Researcher: The target is a bacterial dinitrogenase iron-molybdenum cofactor biosynthesis domain-containing protein: MKIALPSRNNNIDDHFGHCEYFTVLTIDQQNKQITASETVQSPAGCGCKSNIASTLAEIGVKVMLAGNMGEGAVRVLNNAGIDVVRGCSGEINTVALNWLKGSLVDSGDSCDHHDCHHE

The starting binder is a nanobody: EVQLVESGGGVVQPGGSLRLSCAASGFLSSLTPMYWYRQAAGIERELIASISVLDFTNYADSVKGRFTISRDNSENTMYLQMNSLRAEDTGLYYCVKATNARPRLSDSNAVWGQGTLVTVSS

This is the structural model for those sequences.
Amino acid sequence: MKIALPSRNNNIDDHFGHCEYFTVLTIDQQNKQITASETVQSPAGCGCKSNIASTLAEIGVKVMLAGNMGEGAVRVLNNAGIDVVRGCSGEINTVALNWLKGSLVDSGDSCDHHDCHHE
Amino acid sequence: EVQLVESGGGVVQPGGSLRLSCAASGFLSSLTPMYWYRQAAGIERELIASISVLDFTNYADSVKGRFTISRDNSENTMYLQMNSLRAEDTGLYYCVKATNARPRLSDSNAVWGQGTLVTVSS
């Protein structure tokens, strides 16, 4: 199974539509490991939401861990079969591992409990 | 569309045990965090257990050491083993699928089951 993170300088890019590239991670749930990391370039620059959503879906991406994202972009990704987690920030591998490991805490996590109040 | 159906609730004496199941249908991804909530009469729903994408588990203090969450990805089923049950464990138990770290009732990406009733009484 694969997950994607809009990226800039090995960190979550705050702007999904203007990200430098996407990091695609392959997850082995049985061995609890990230087994591969790929880079997917945004060929027309960031911002072509429908095109990139189809591209990511075709390579098997099921989840997007993102920072800021508008409701329109969320719907486009959902229509392509990609679930979206918003409010992520920080280094790509740290964000991904914290989300994959999860926790039942009342305080924040790597993908923050932010709602739309910060938009 | 994913649907979640809880089962295994019932009436049990204090100190007894129950095992709840949450069966998923539809296109449930194996990379999905899952949760158990419970709701006692007159109280807001309480998050009591979670299982992460990599099967790491977390528990509310009220159930630590007594309840165990698990899942079988080959069966698309999540479980809650409840031991040493107490009267205060009485309530409606819900399973939840969500990608957010803390699912809320208003989350559009959260899927809730209908609940299964657990009654702990003598």

How does it sit?

Modeller: Every structure and outcome here is a computed prediction, not a measurement. Numbering runs sequentially along each chain, without an antibody scheme. In CDR1, Leu31 rests against target Met1, Ile27 and Gln29, and Pro33 against target Trp99. In CDR2, Ser52, Val53, Leu54 and Phe56 cover the target's Trp99, Leu100 and Lys101, at the end of a helix. In CDR3, Lys97 forms a salt bridge with target Asp83, which binder Thr99 also touches.

Researcher: What happens with F56R and R102Y?

Modeller: The mutant ranks far worse than the start and has no reliable pose. Binder Phe56 originally lies against target Lys101, while binder Arg102 grazes target Asp106. Arginine at 56 may be repelled by that lysine, though either substitution could be responsible.

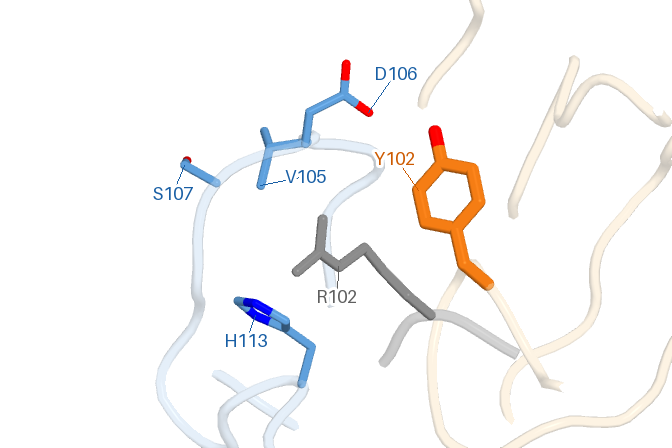
R102Y laid onto the earlier pose, with the old side chain gray, the new one orange, and target residues including Val105 and Asp106 blue. Each close-up shows one of several predicted models, with close polar atoms joined by dashes; the text follows the consensus of the predictions, so the two can differ.

Researcher: And L54Y with D55Q?

Modeller: It ranks far lower, with no dependable placement. Binder Leu54 fits against target Lys32 and Leu100, sharing a backbone hydrogen bond with the latter, whereas binder Asp55 only brushes Lys32. Tyrosine may be too bulky for leucine's place.

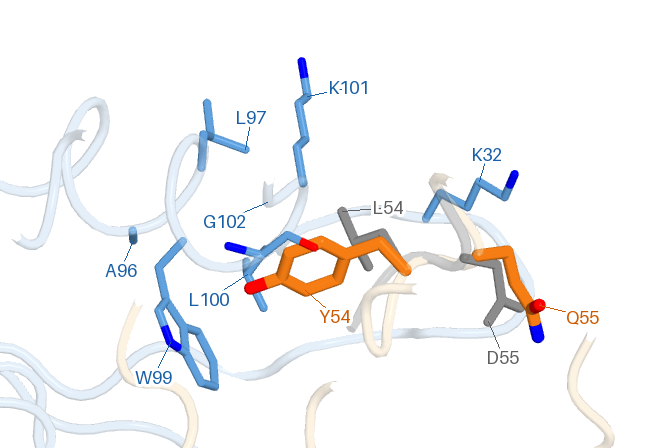
L54Y and D55Q laid onto the earlier pose, with target Lys32, Trp99 and Leu100.

Researcher: What about L54D with R102Y?

Modeller: That is far inferior by the score, and its pose is uncertain. Aspartate would put a charge against the target's hydrophobic Leu100, plausibly a greater cost than disturbing binder Arg102's faint contact.

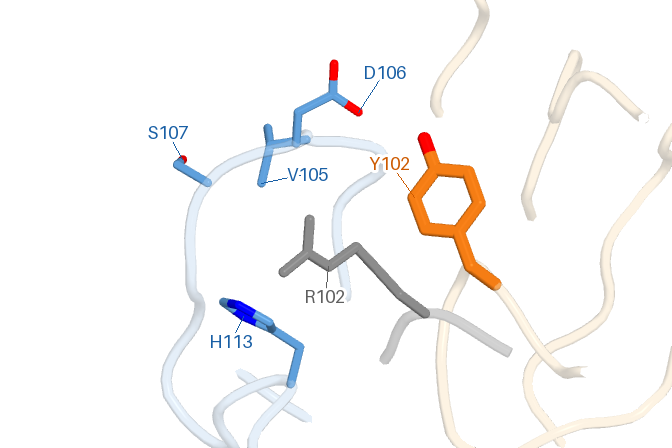
R102Y overlaid on the earlier pose, with target Asp106, Ser107 and His113.

Researcher: How do S50V and Y59I fare?

Modeller: The mutant ranks worse and cannot be placed reliably. Neither original CDR2 residue touches the target steadily, so contacts don't explain this.

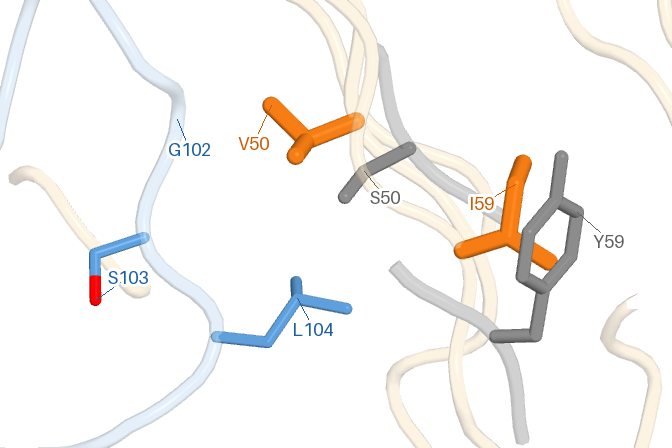
S50V and Y59I, with target Gly102, Ser103 and Leu104.

Researcher: And S52G with T99S?

Modeller: It ranks lower, without a settled pose. Binder Ser52 hydrogen-bonds to the backbone of target Leu100 and Lys101, and glycine lacks the hydroxyl for that. Serine at 99 also removes a methyl group near target Asp83. Either loss could matter.

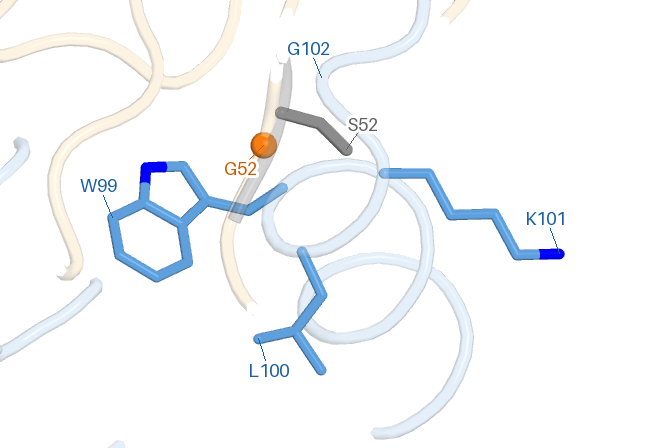
S52G, with target Trp99, Leu100 and Lys101.

Researcher: What does L54E do alongside R102Y?

Modeller: The pair ranks far worse, leaving the pose unresolved. Glutamate is longer than aspartate but would still bring charge to target Leu100. Its effect can't be separated from the tyrosine's.

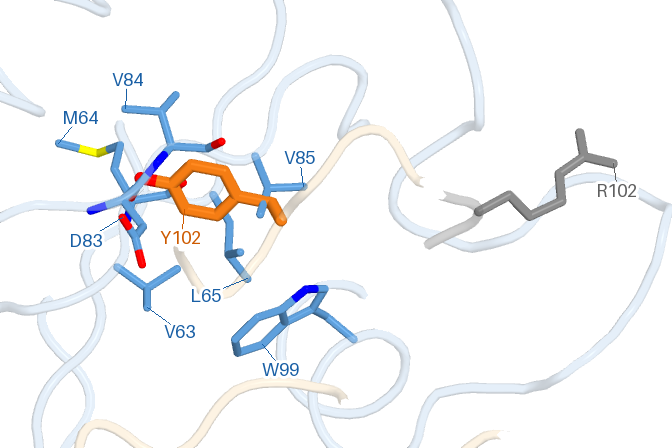
R102Y laid onto the earlier pose, with target Val63, Asp83 and Trp99.

Researcher: And V53S with L54Y?

Modeller: This mutant is far inferior by the score, with no trustworthy pose. Binder Val53 nestles against target Trp99 and Leu100. Serine probably covers that hydrophobic patch poorly, while the neighbouring tyrosine may crowd it.

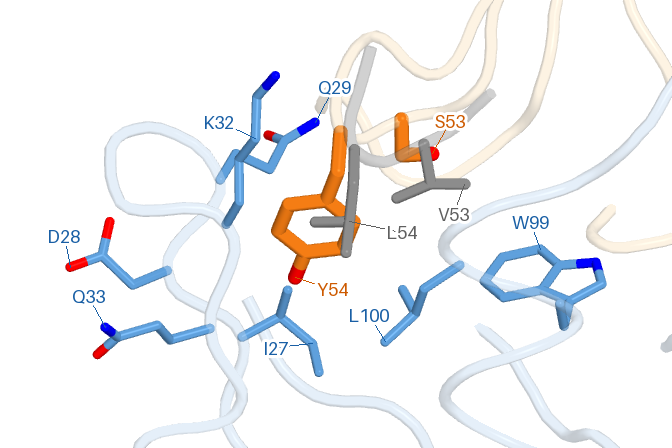
V53S and L54Y overlaid on the earlier pose, with target Gln29, Lys32, Trp99 and Leu100.

Researcher: What about L31Y and P33F in CDR1?

Modeller: They rank worse, and no clear placement emerges. Aromatic rings may not fit where the leucine meets target Met1, Ile27 and Gln29 and the compact proline meets target Trp99. The start remains the current lead.

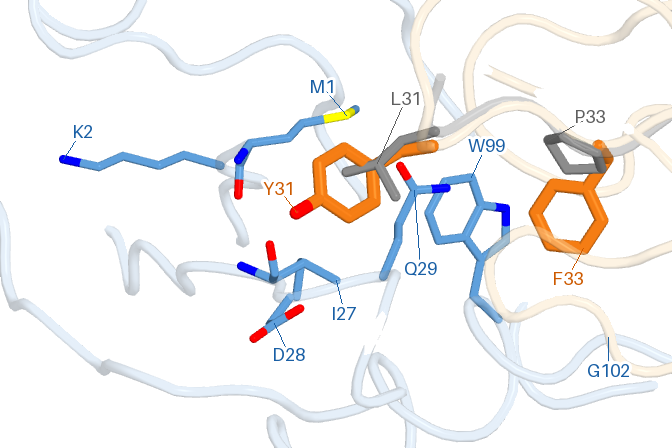
L31Y and P33F laid onto the earlier pose, with target Met1, Ile27, Gln29 and Trp99.

Researcher: And R102T with P103A in CDR3?

Modeller: This ranks better and becomes the current lead. Binder Pro103 has no steady contact, but its replacement makes a backbone hydrogen bond with target Leu104, perhaps because alanine frees the backbone and supplies the amide hydrogen proline lacks. Binder Thr102 only skims target Leu104 and Val105. The pose shifts, bringing binder Tyr35, Leu54 and Asn100 against target Val105, Gln29 and Arg86 respectively, while binder Ser52 loses its bond to target Lys101.

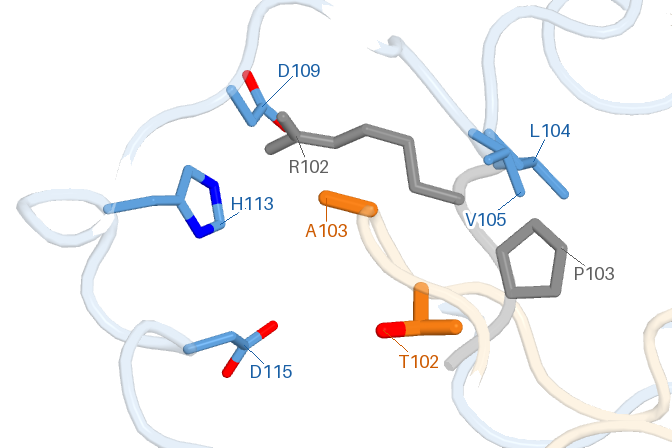
R102T and P103A, with the old binder laid onto the new pose and target Leu104 and Val105 drawn.

Researcher: From there, what do S52D and T99Q do?

Modeller: They rank far lower, with no reliable pose. Binder Ser52 still bonds to the backbone of target Leu100, and a charged aspartate cannot donate a hydrogen bond as serine does. Binder Thr99 now pairs backbones with target Arg86, which glutamine might disturb.

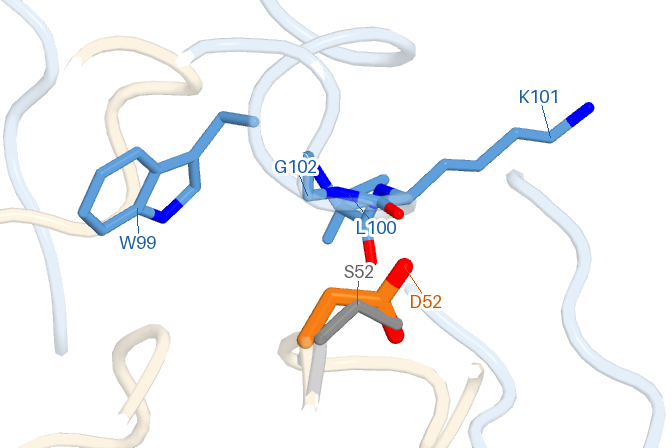
S52D overlaid on the earlier pose, with target Leu100 and Lys101.

Researcher: How about P33R and S106G?

Modeller: By the score they are far inferior, and the placement is uncertain. Binder Ser106 has no steady contact, so suspicion falls on the long, charged arginine replacing proline against target Trp99, although glycine could also loosen CDR3.

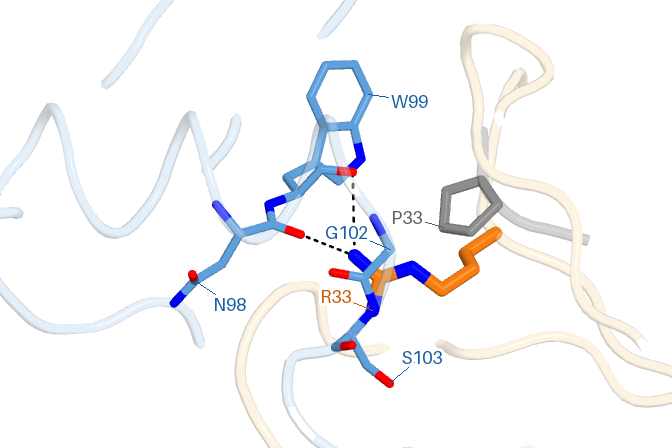
P33R, with target Asn98, Trp99 and Gly102.

Researcher: And P33N with R104H?

Modeller: The mutant ranks higher, and both substitutions carry forward. Where proline simply leans on target Trp99, binder Asn33 hydrogen-bonds to its backbone, suggesting that a small polar group suits this spot. Binder residue 104 has no steady contact before or after. In the shifted pose, binder Phe27 reaches target Asn79, and binder Leu28 reaches target Ile82 and Asp83. Binder Leu31 leaves target Met1, and binder Leu54 loses its backbone bond with target Leu100.

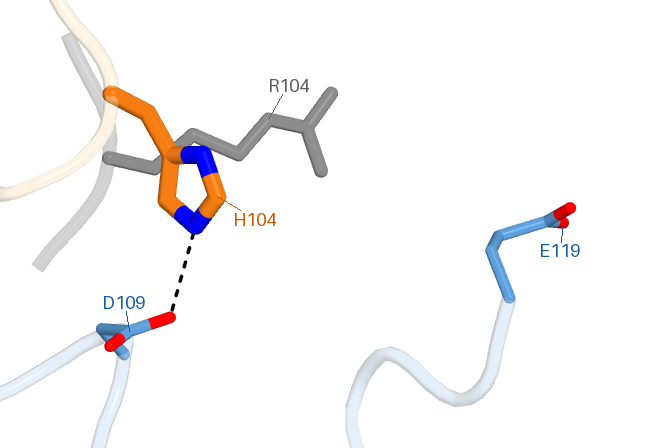
R104H, with target Asp109 and Glu119.

Researcher: What happens with L54D and K97Y?

Modeller: They rank far worse than the current lead, without a dependable pose. Binder Leu54 here contacts target Gln29, Lys32 and Leu100, and binder Lys97 pairs with target Asp83. Removing both a hydrophobic side chain and a complementary charge is probably costly.

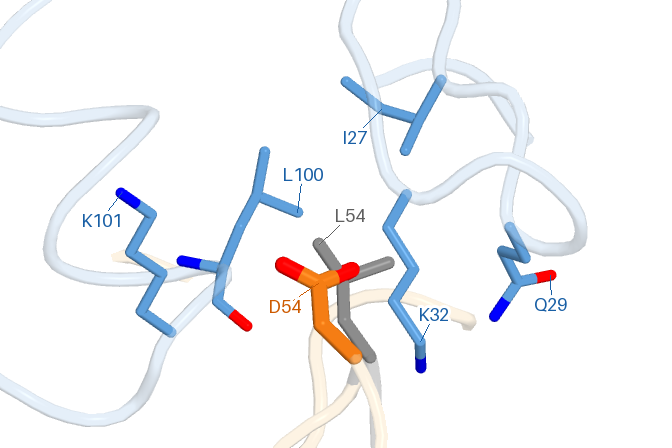
L54D laid onto the earlier pose, with target Gln29, Lys32 and Leu100.

Researcher: And S52T with V53F?

Modeller: That ranks far lower. Binder Thr52 keeps serine's contacts, while Phe53 keeps valine's contacts with target Met1 and Trp99 but loses Leu100. The pose moves: binder Leu31 and Asn58 gain target Met1 and Ser103 respectively, and binder Phe27 leaves target Asn79 and Gly81. The large ring may be displacing the loops.

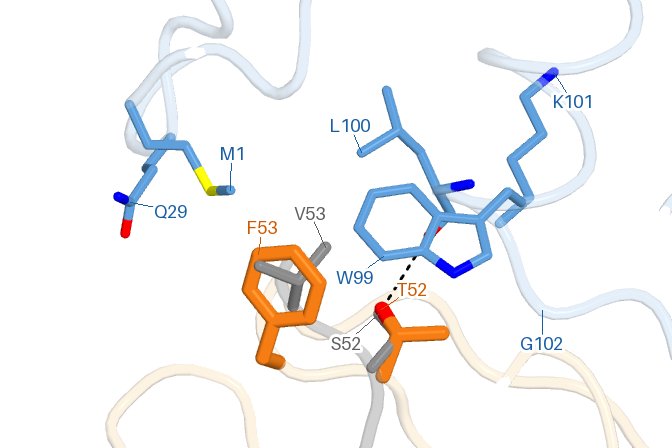
S52T and V53F, with target Met1, Trp99, Leu100 and Lys101.

Researcher: What about F56Q and T99V?

Modeller: The pair is far inferior by the score. Binder Phe56 lies against target Lys32 and Lys101, whereas glutamine merely grazes Lys101, suggesting that the ring better suits the lysines' hydrocarbon stems. Binder Val99 keeps the backbone bond with target Arg86, but binder Asn100 loses contact with that arginine.

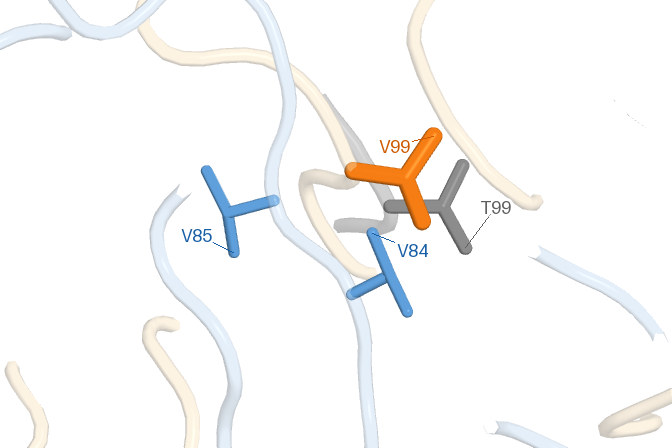
T99V, with target Val84 and Val85.

Researcher: And V53P with A98P?

Modeller: It is superior by the score and becomes the current lead. Binder Pro53 gives up target Met1, keeps Trp99 and Leu100, and hydrogen-bonds through its backbone to target Gln29. Binder Pro98 reaches target Trp99, where alanine has no steady contact. As the pose shifts, binder Ser30 bonds to target Gln29 and binder Leu31 gains target Met1 and Ile3. Binder Phe27 leaves target Asn79, and binder Leu28 leaves target Asn78 and Gly81. Either proline may stiffen its loop in a suitable shape.

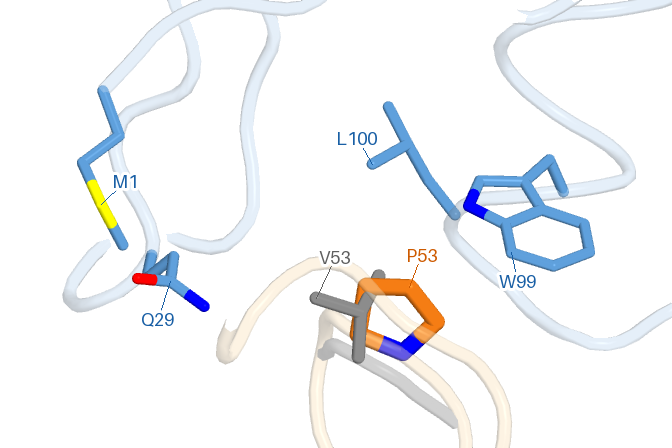
V53P, with target Met1, Gln29, Trp99 and Leu100.

Researcher: How do F27L and P53I fare?

Modeller: They rank worse. Binder Phe27 rests on target Gly81 and Asp83, whereas leucine only brushes target Asn78 and Asn79. Binder Ile53 touches target Met1 and Leu100 but loses Trp99 and the Gln29 bond. The pose shifts, and binder Leu28 gains target Asn78, Gly81 and Ile82. That apparently fails to compensate, as binder Ser30 and Leu31 also lose their recent gains.

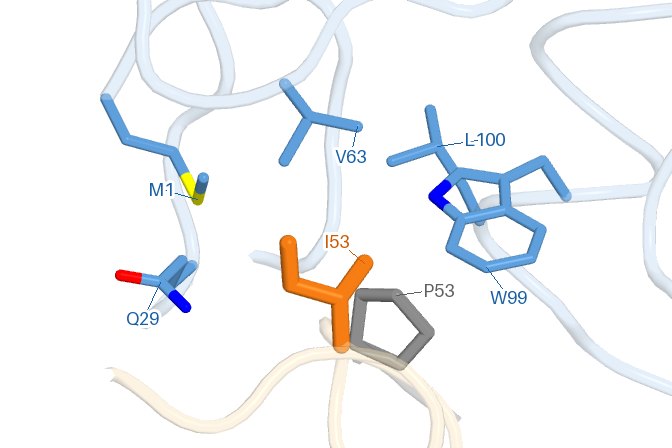
P53I, with target Met1, Gln29, Trp99 and Leu100.

Researcher: Which design is best overall?

Modeller: The one carrying P33N, V53P, A98P, R102T, P103A and R104H, which ranks far higher than the start and has a confidently predicted interface: EVQLVESGGGVVQPGGSLRLSCAASGFLSSLTNMYWYRQAAGIERELIASISPLDFTNYADSVKGRFTISRDNSENTMYLQMNSLRAEDTGLYYCVKPTNATAHLSDSNAVWGQGTLVTVSS

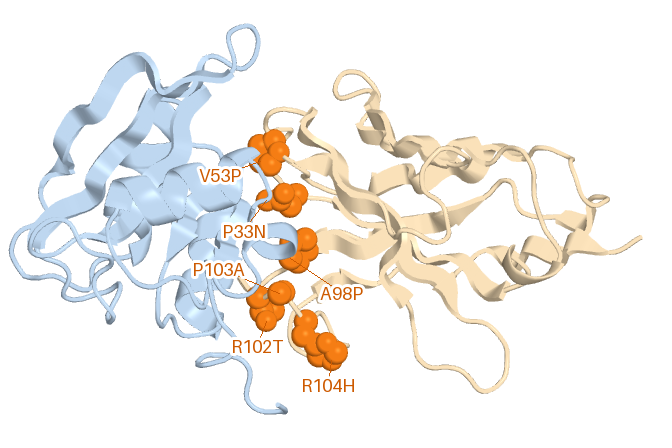
The whole final complex, with the target pale blue, the binder pale orange, and side chains that differ from the start as orange spheres.

Researcher: What does this target want from a binder?

Modeller: The predictions favor a close fit around target Trp99 and Leu100, using binder Pro53, Leu54 and Pro98 for hydrophobic contact and the small, polar Asn33 and Ser52 for bonds to the target backbone. Around that core, they favor an aliphatic binder Leu31 against target Met1, Ile3 and Ile27, with aromatic rings at binder 27 and 56 facing target Gly81 and Lys101 respectively.

Target Asp83 takes a positive charge from binder Lys97 and a hydrogen bond from binder Thr32, while target Gln29 bonds to binder Ser30. Binder Thr99 and Ala101 pair backbones with target Arg86, and the higher-ranked designs continue that loop with threonine and alanine at 102 and 103.

The predictions disfavor acids or tyrosine at binder 54, large side chains at 33, serine or bulkier residues at 53, tyrosine at 102, and the tested replacements of Ser52, Phe56, Lys97 and Thr99. Because every mutant pairs substitutions, each single-position preference remains an inference.